Biochemist: The target is a bacterial protein containing a YHS domain, or possibly one domain of it. Where is the site?

Structural biologist: Mostly on helices, where hydrophobic residues such as Ile, Phe and Met lie beside loops bearing Arg and His. All the structures and outcomes here are computed, not measured.

Biochemist: The target's sequence is MSIEQTIRNGYQKVKICVSGAAETTYCGEGALELALELGREIARQGAEIVTGATTGFPLWSARGAKEAGGISLGLSPAATEKEHVEGYQLPVEFMDDIIYTGQGYPGRDILLTRSADAVILGCGRIGTIHEFAVAFEDKKPIGVLQGPWDMDETLQMILDRAHRPNDKIIFDPDPKNLVERIMAMVEEGKVK

The starting minibinder is NEIMEGFSEEERVRVNDALEIMRGLEEEGKGEEPVDVDMLLTIAKVLLEPDIYERFAKLYRALQ

Predicted complex (target, then binder):
Amino acid sequence: MSIEQTIRNGYQKVKICVSGAAETTYCGEGALELALELGREIARQGAEIVTGATTGFPLWSARGAKEAGGISLGLSPAATEKEHVEGYQLPVEFMDDIIYTGQGYPGRDILLTRSADAVILGCGRIGTIHEFAVAFEDKKPIGVLQGPWDMDETLQMILDRAHRPNDKIIFDPDPKNLVERIMAMVEEGKVK
Amino acid sequence: NEIMEGFSEEERVRVNDALEIMRGLEEEGKGEEPVDVDMLLTIAKVLLEPDIYERFAKLYRALQ
């Protein structure tokens, strides 16, 4: 292997964090099908998915990525697998690896969003908004998947009151288009 | 209120708006996961100019 090939192969696949609700009953009809298709598109487009190792929207996106042959990583708030499964009652399915951060939910959210090249948000509330805020402050590409839920309206309200410009936020109802646009933005940031 | 005493009239409008948004988000998310001061302040950092935020964050922590 040449030095040139080593340098070219030194970059990892793009990692896209999917953030969303662990409890999805309020997310509206079809929400989990959208999560599933989002995960499929992340994998089809050559990215790895990373999630908070939770139930609901992120878990269905992780499942979609696995269905499409992709790699799925989880970051747990727990310090051990035993605490993850028994204490937090969190799933282990549809993740190739789980990193046990021991940071609780707020600290895990920070590590999760910062470890990804971009963040995509679906249905969610305060925890998803926290991950949005971390990504916003880091000027990380943010995709907002629009669906039968209120998250996009809430995020728009926050953006309308933000006193800082941010041109790395995309709203799109189509998972394929959203992932394409996010991947393009990530690639742009890496060459500039 | 005590936090408002650290701000000018113009700044108080922005601080009050941020507080109302933070309170609403915290209430809406009640019961989903624990919410701590650092999570709320991360959100407030989006809502407030940097110099206002720094003073706000110090006062907010002190009053918790």

The first trial swaps Leu25 to Met in the binder's second helix. Harmful or helpful?

Structural biologist: Harmful, by prediction. Leu25 rests on the target's Ile129, while Met also reaches Ile126 and Ile158. Those contacts don't explain the loss, though a flexible Met may cost more to hold still.

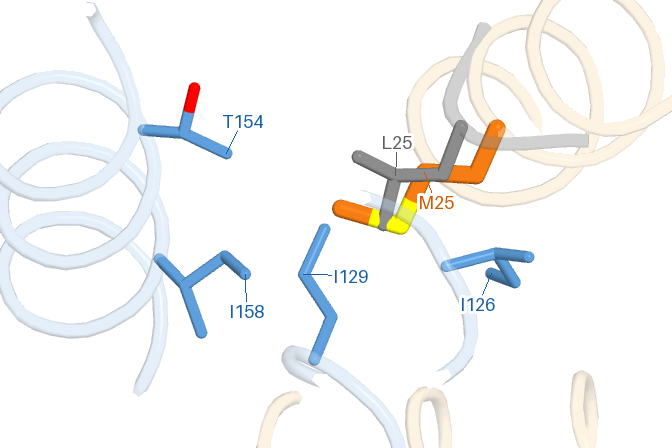
Leu25 to Met near the target's Ile126, Ile129 and Ile158, with the old side chain gray, the new one orange and target residues blue. These views use one predicted model apiece and draw its polar contacts as dashes; the text goes by what most predictions agree on, which may be fewer bonds.

Biochemist: Where do the loop swaps Glu32 to Met, Glu33 to Tyr and Leu48 to Trp land relative to the best design so far?

Structural biologist: Far below it, as modelled. Tyr33 replaces a like-charge approach to the target's Asp109 with a hydrogen bond, but Met32 gives up a salt bridge to Arg125, and Trp48 only grazes the target. The binder's Leu47 also leaves Ile158. No single swap can be blamed.

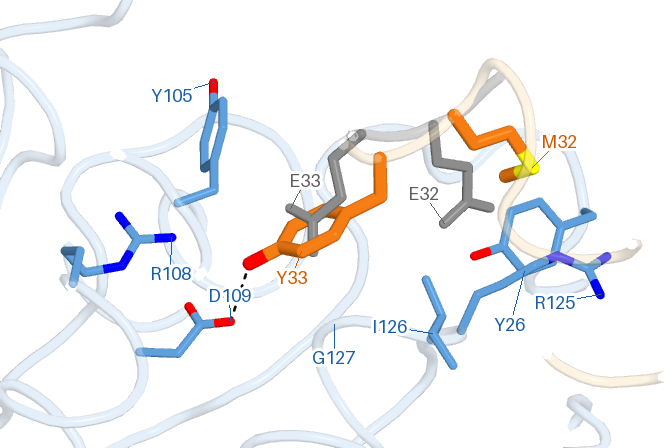
Glu33 to Tyr and Glu32 to Met near the target's Tyr105, Asp109 and Arg125.

Biochemist: Suppose we swap Gly24 to Ser in the second helix and Leu63 to Gln in the fourth. A poorer binder?

Structural biologist: No, predicted to be about as good. Neither position keeps contact with the target, before or after.

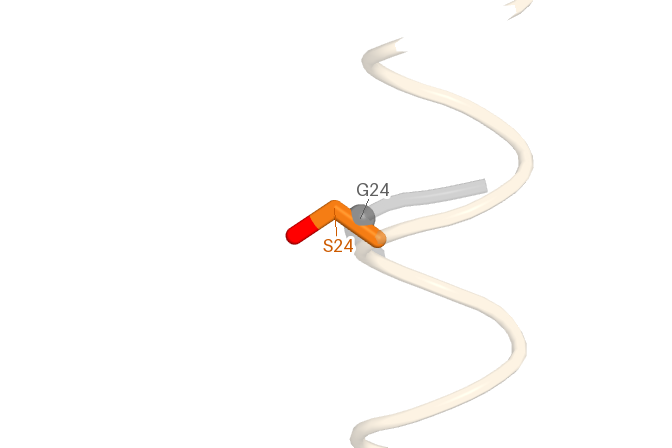
Gly24 to Ser, with no target residue close enough to draw.

Biochemist: Does Gly31 to Asp in a loop, with Val46 to Leu in the third helix, strengthen binding?

Structural biologist: Yes, in the prediction, and both carry forward. Val46 touches the target's Ala133 and Phe136, and the longer Leu adds Phe132. Position 31 stays off the target, so fuller hydrophobic packing is the likelier cause, though it isn't isolated.

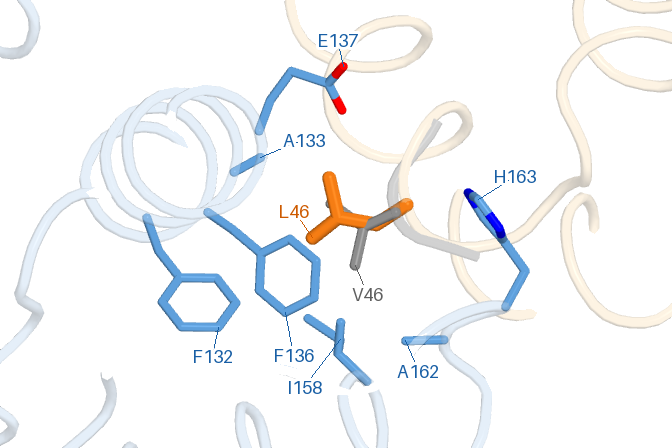
Val46 to Leu beside the target's Phe132, Ala133 and Phe136.

Biochemist: Met39 to Tyr, in the third helix: stronger or weaker?

Structural biologist: Much weaker, as computed. Met39 nestles against the target's Pro106, Ile126 and His130. With Tyr in this design, no reliable placement of the binder emerges, so contacts can't tell us why.

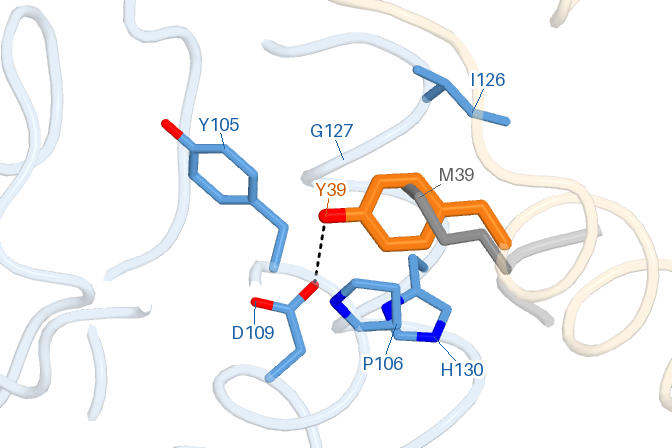
Met39 to Tyr near the target's Pro106, Ile126 and His130.

Biochemist: Are Lys45 to Glu, Leu46 to Val and Leu48 to Ala, around the third helix's end, harmful or helpful?

Structural biologist: Very harmful, the prediction suggests, and the binding arrangement becomes uncertain. Lys45 lies against the target's Glu137, so Glu there may be repelled. But the other swaps also trim hydrophobic side chains, and their effects can't be separated.

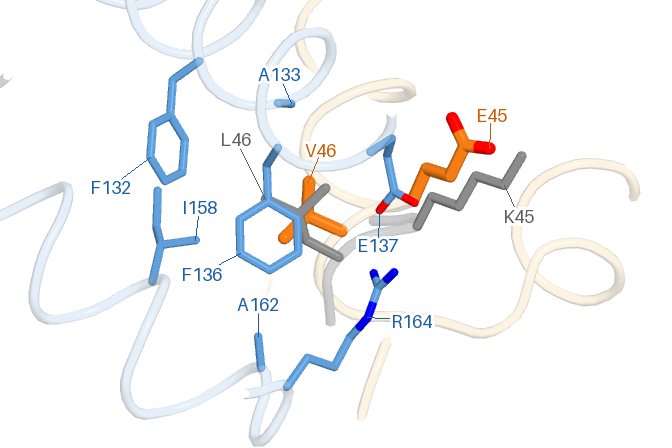
Leu46 to Val and Lys45 to Glu near the target's Phe132, Phe136 and Glu137.

Biochemist: Where does Phe7 to Tyr, in an early loop, land?

Structural biologist: On par with the best design so far, as modelled. Neither ring engages the target.

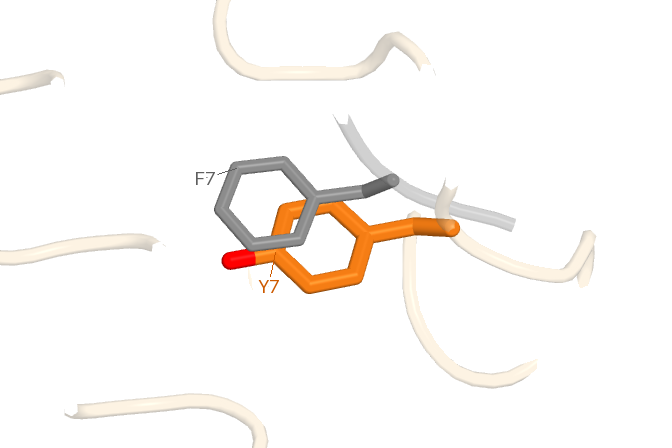
Phe7 to Tyr, with no target residue within drawing range.

Biochemist: Suppose the third helix has Met39 to Ile and Leu47 to Tyr. Would binding suffer?

Structural biologist: Yes, badly, by prediction, with no trustworthy fit. Met39 had been covering the target's Pro106, Ile126 and His130, and Leu47 its Ile158 and Arg161. Branched Ile or bulky, more polar Tyr could disturb that packing.

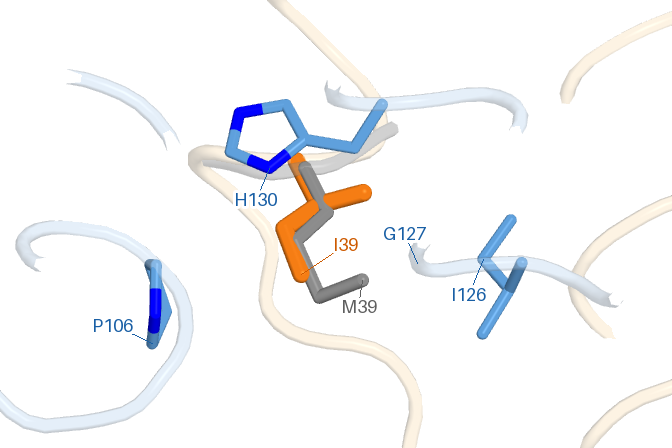
Met39 to Ile near the target's Pro106, Ile126 and His130.

Biochemist: Does Pro50 to Ala, at the start of the fourth helix, strengthen binding?

Structural biologist: No, computed binding stays about the same. Neither residue has a lasting contact with the target.

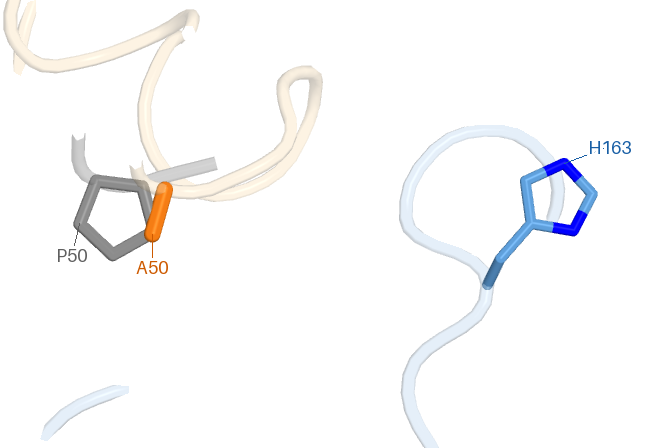
Pro50 to Ala, with the target's His163 nearby.

Biochemist: Gly24 to Ile: stronger or weaker?

Structural biologist: Stronger, in the model, and it joins the best design so far. Ile reaches the target's Met157, whereas neither Gly nor Ser made steady contact. A larger hydrophobic side chain probably covers surface that small ones leave exposed.

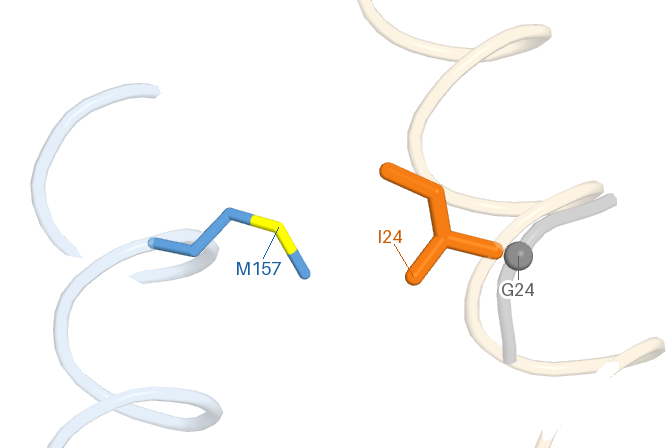
Gly24 to Ile beside the target's Met157.

Biochemist: Is it harmful or helpful to combine Gly29 to Ala in the second helix, Met39 to Tyr, and Arg55 to Leu in the fourth?

Structural biologist: Helpful, by prediction, and all three are kept. Ala29 settles on the target's Ile126, which Gly only brushed. Tyr39 lies against Pro106, Ile126 and His130, adding a hydrogen bond to His130 that Met lacked. Position 55 stays clear. The binder shifts, bringing its Arg14 and Asp17 onto the target's His163 and its Glu33 off Ile126. Since Tyr39 fared badly earlier, it seems to depend on its surroundings.

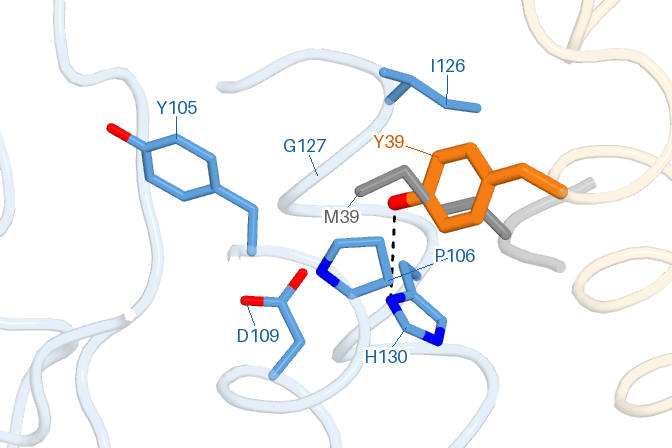
Met39 to Tyr among the target's Pro106, Ile126 and His130.

Biochemist: Where do Val37 to Glu, Pro50 to Ala and Leu59 to Val, in the third and fourth helices, land?

Structural biologist: Level with the best design so far, as computed. None holds onto the target in either form.

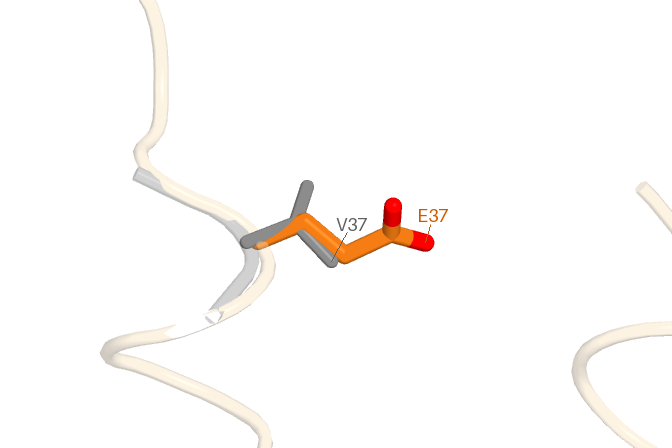
Val37 to Glu, with no target residue near enough to show.

Biochemist: Suppose Val37 to Glu comes with the loop swap Pro34 to Asp. A poorer binder?

Structural biologist: No, expected to be about as good. Neither position now engages the target, and the added charges find no partner there.

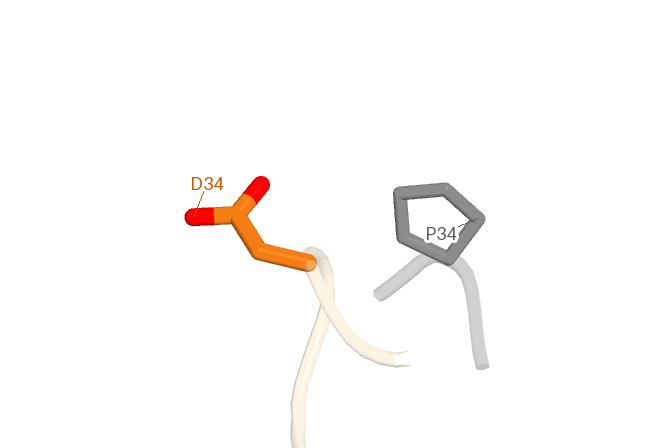
Pro34 to Asp, with the old binder laid onto the new pose and no target residue in range.

Biochemist: Do Gly6 to Ser, Thr42 to Ser and Ala57 to Val, in the first, third and fourth helices, strengthen binding?

Structural biologist: No, predicted binding holds about level. Thr42 touched the target's His130, Ala133 and Val134 in the starting design, but by now none of these positions makes steady contact.

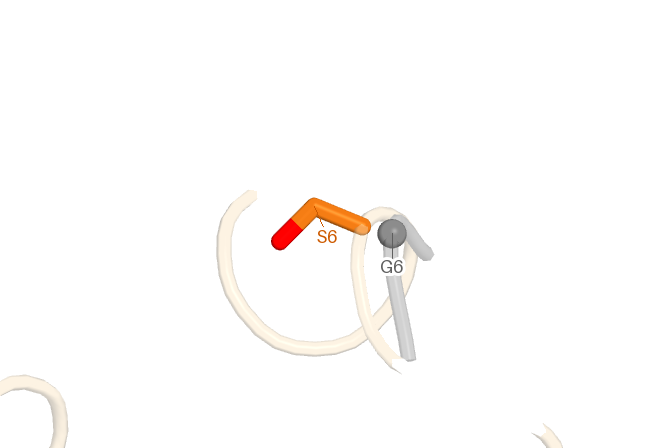
Gly6 to Ser, with no target residue drawn.

Biochemist: Ala29 back to Gly: stronger or weaker?

Structural biologist: Far weaker, as modelled. Without the methyl group, contact with the target's Ile126 becomes glancing. The binder shifts, its Asp17 loses His163, and its Tyr39 gains a hydrogen bond to Asp109. This isolates Ala29 as important here, perhaps because it both seats the helix and stiffens it.

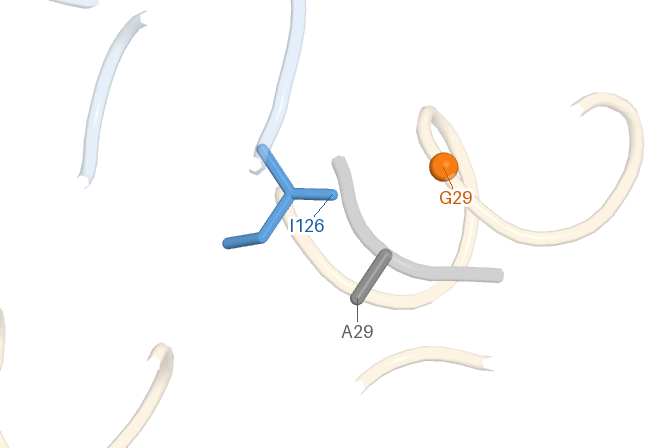
Ala29 to Gly beside the target's Ile126.

Biochemist: Is Gly6 to Ser, with Arg23 to Lys in the second helix, harmful or helpful?

Structural biologist: Neither, the prediction says. Both positions stay off the target. The binder's Glu20 slips off the target's Arg161 at no evident cost.

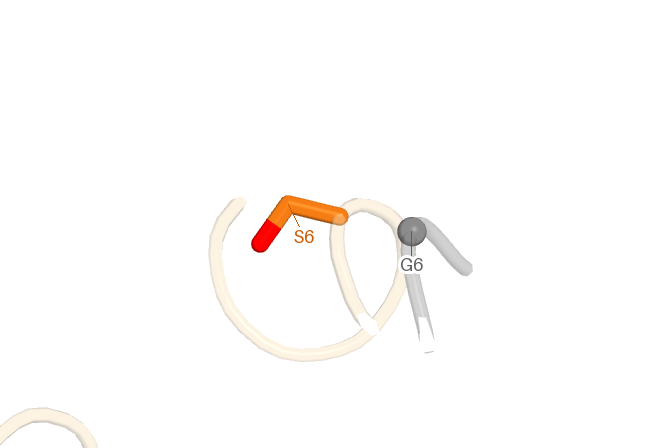
Gly6 to Ser, with no target residue close enough to appear.

Biochemist: Where does Tyr39 back to Met, with Leu46 back to Val, land?

Structural biologist: Below the best design so far, by prediction. Met39 lacks Tyr's hydrogen bond to the target's His130 and its contact with Ile126. Val46 trades Leu's Val134, Glu137 and Arg164 contacts for Phe136, Ala162 and His163. The binder shifts, and its Arg14 and Asp17 lose His163. Either swap could be responsible.

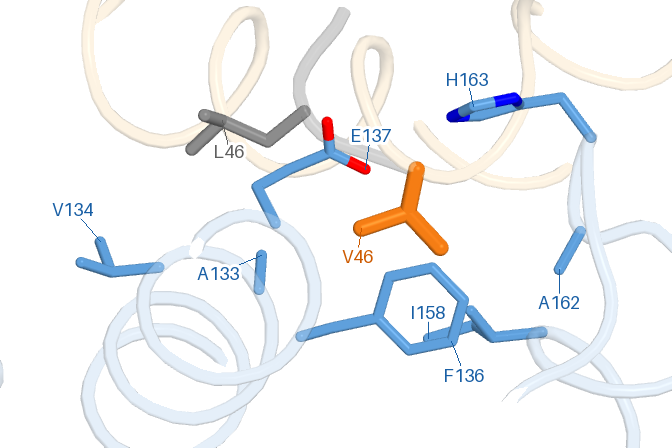
Leu46 to Val near the target's Ala133, Phe136 and Glu137.

Biochemist: Which design is best overall?

Structural biologist: The one with Ile24, Ala29, Asp31, Tyr39, Leu46 and Leu55. It is predicted to bind far better than the start, with a confidently modelled interface.

Its sequence is NEIMEGFSEEERVRVNDALEIMRILEEEAKDEEPVDVDYLLTIAKLLLEPDIYELFAKLYRALQ

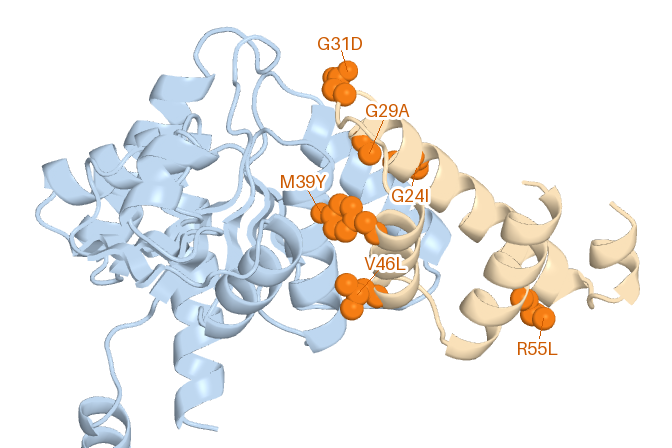
The final complex, with the target pale blue, the binder pale orange and side chains that differ from the start as orange spheres.

Biochemist: So what does this target want from a binder?

Structural biologist: The predictions favor hydrophobic packing from the binder's second and third helices. That means Ile24 on the target's Met157 and Ile158, Leu25 on Ile126 and Ile129, and a small Ala29 on Ile126. Tyr39 suits His130, but fared well only in a design that included Ala29. Leu46 and Leu47 cover the target's Ala133 and its neighbors.

Polar contacts line the edges, with the binder's Asp17 meeting His163, and its Glu28 and Glu49 pairing with Arg125 and Arg164, though no trial tests these directly.

The predictions argue against Met25, and against Gly29 alongside Tyr39. Met32, Tyr33, Trp48, Glu45, Ala48, Ile39 and Tyr47 are suspect, but appear only in combinations, as does the return to Val46. Swaps that stay off the target generally change little.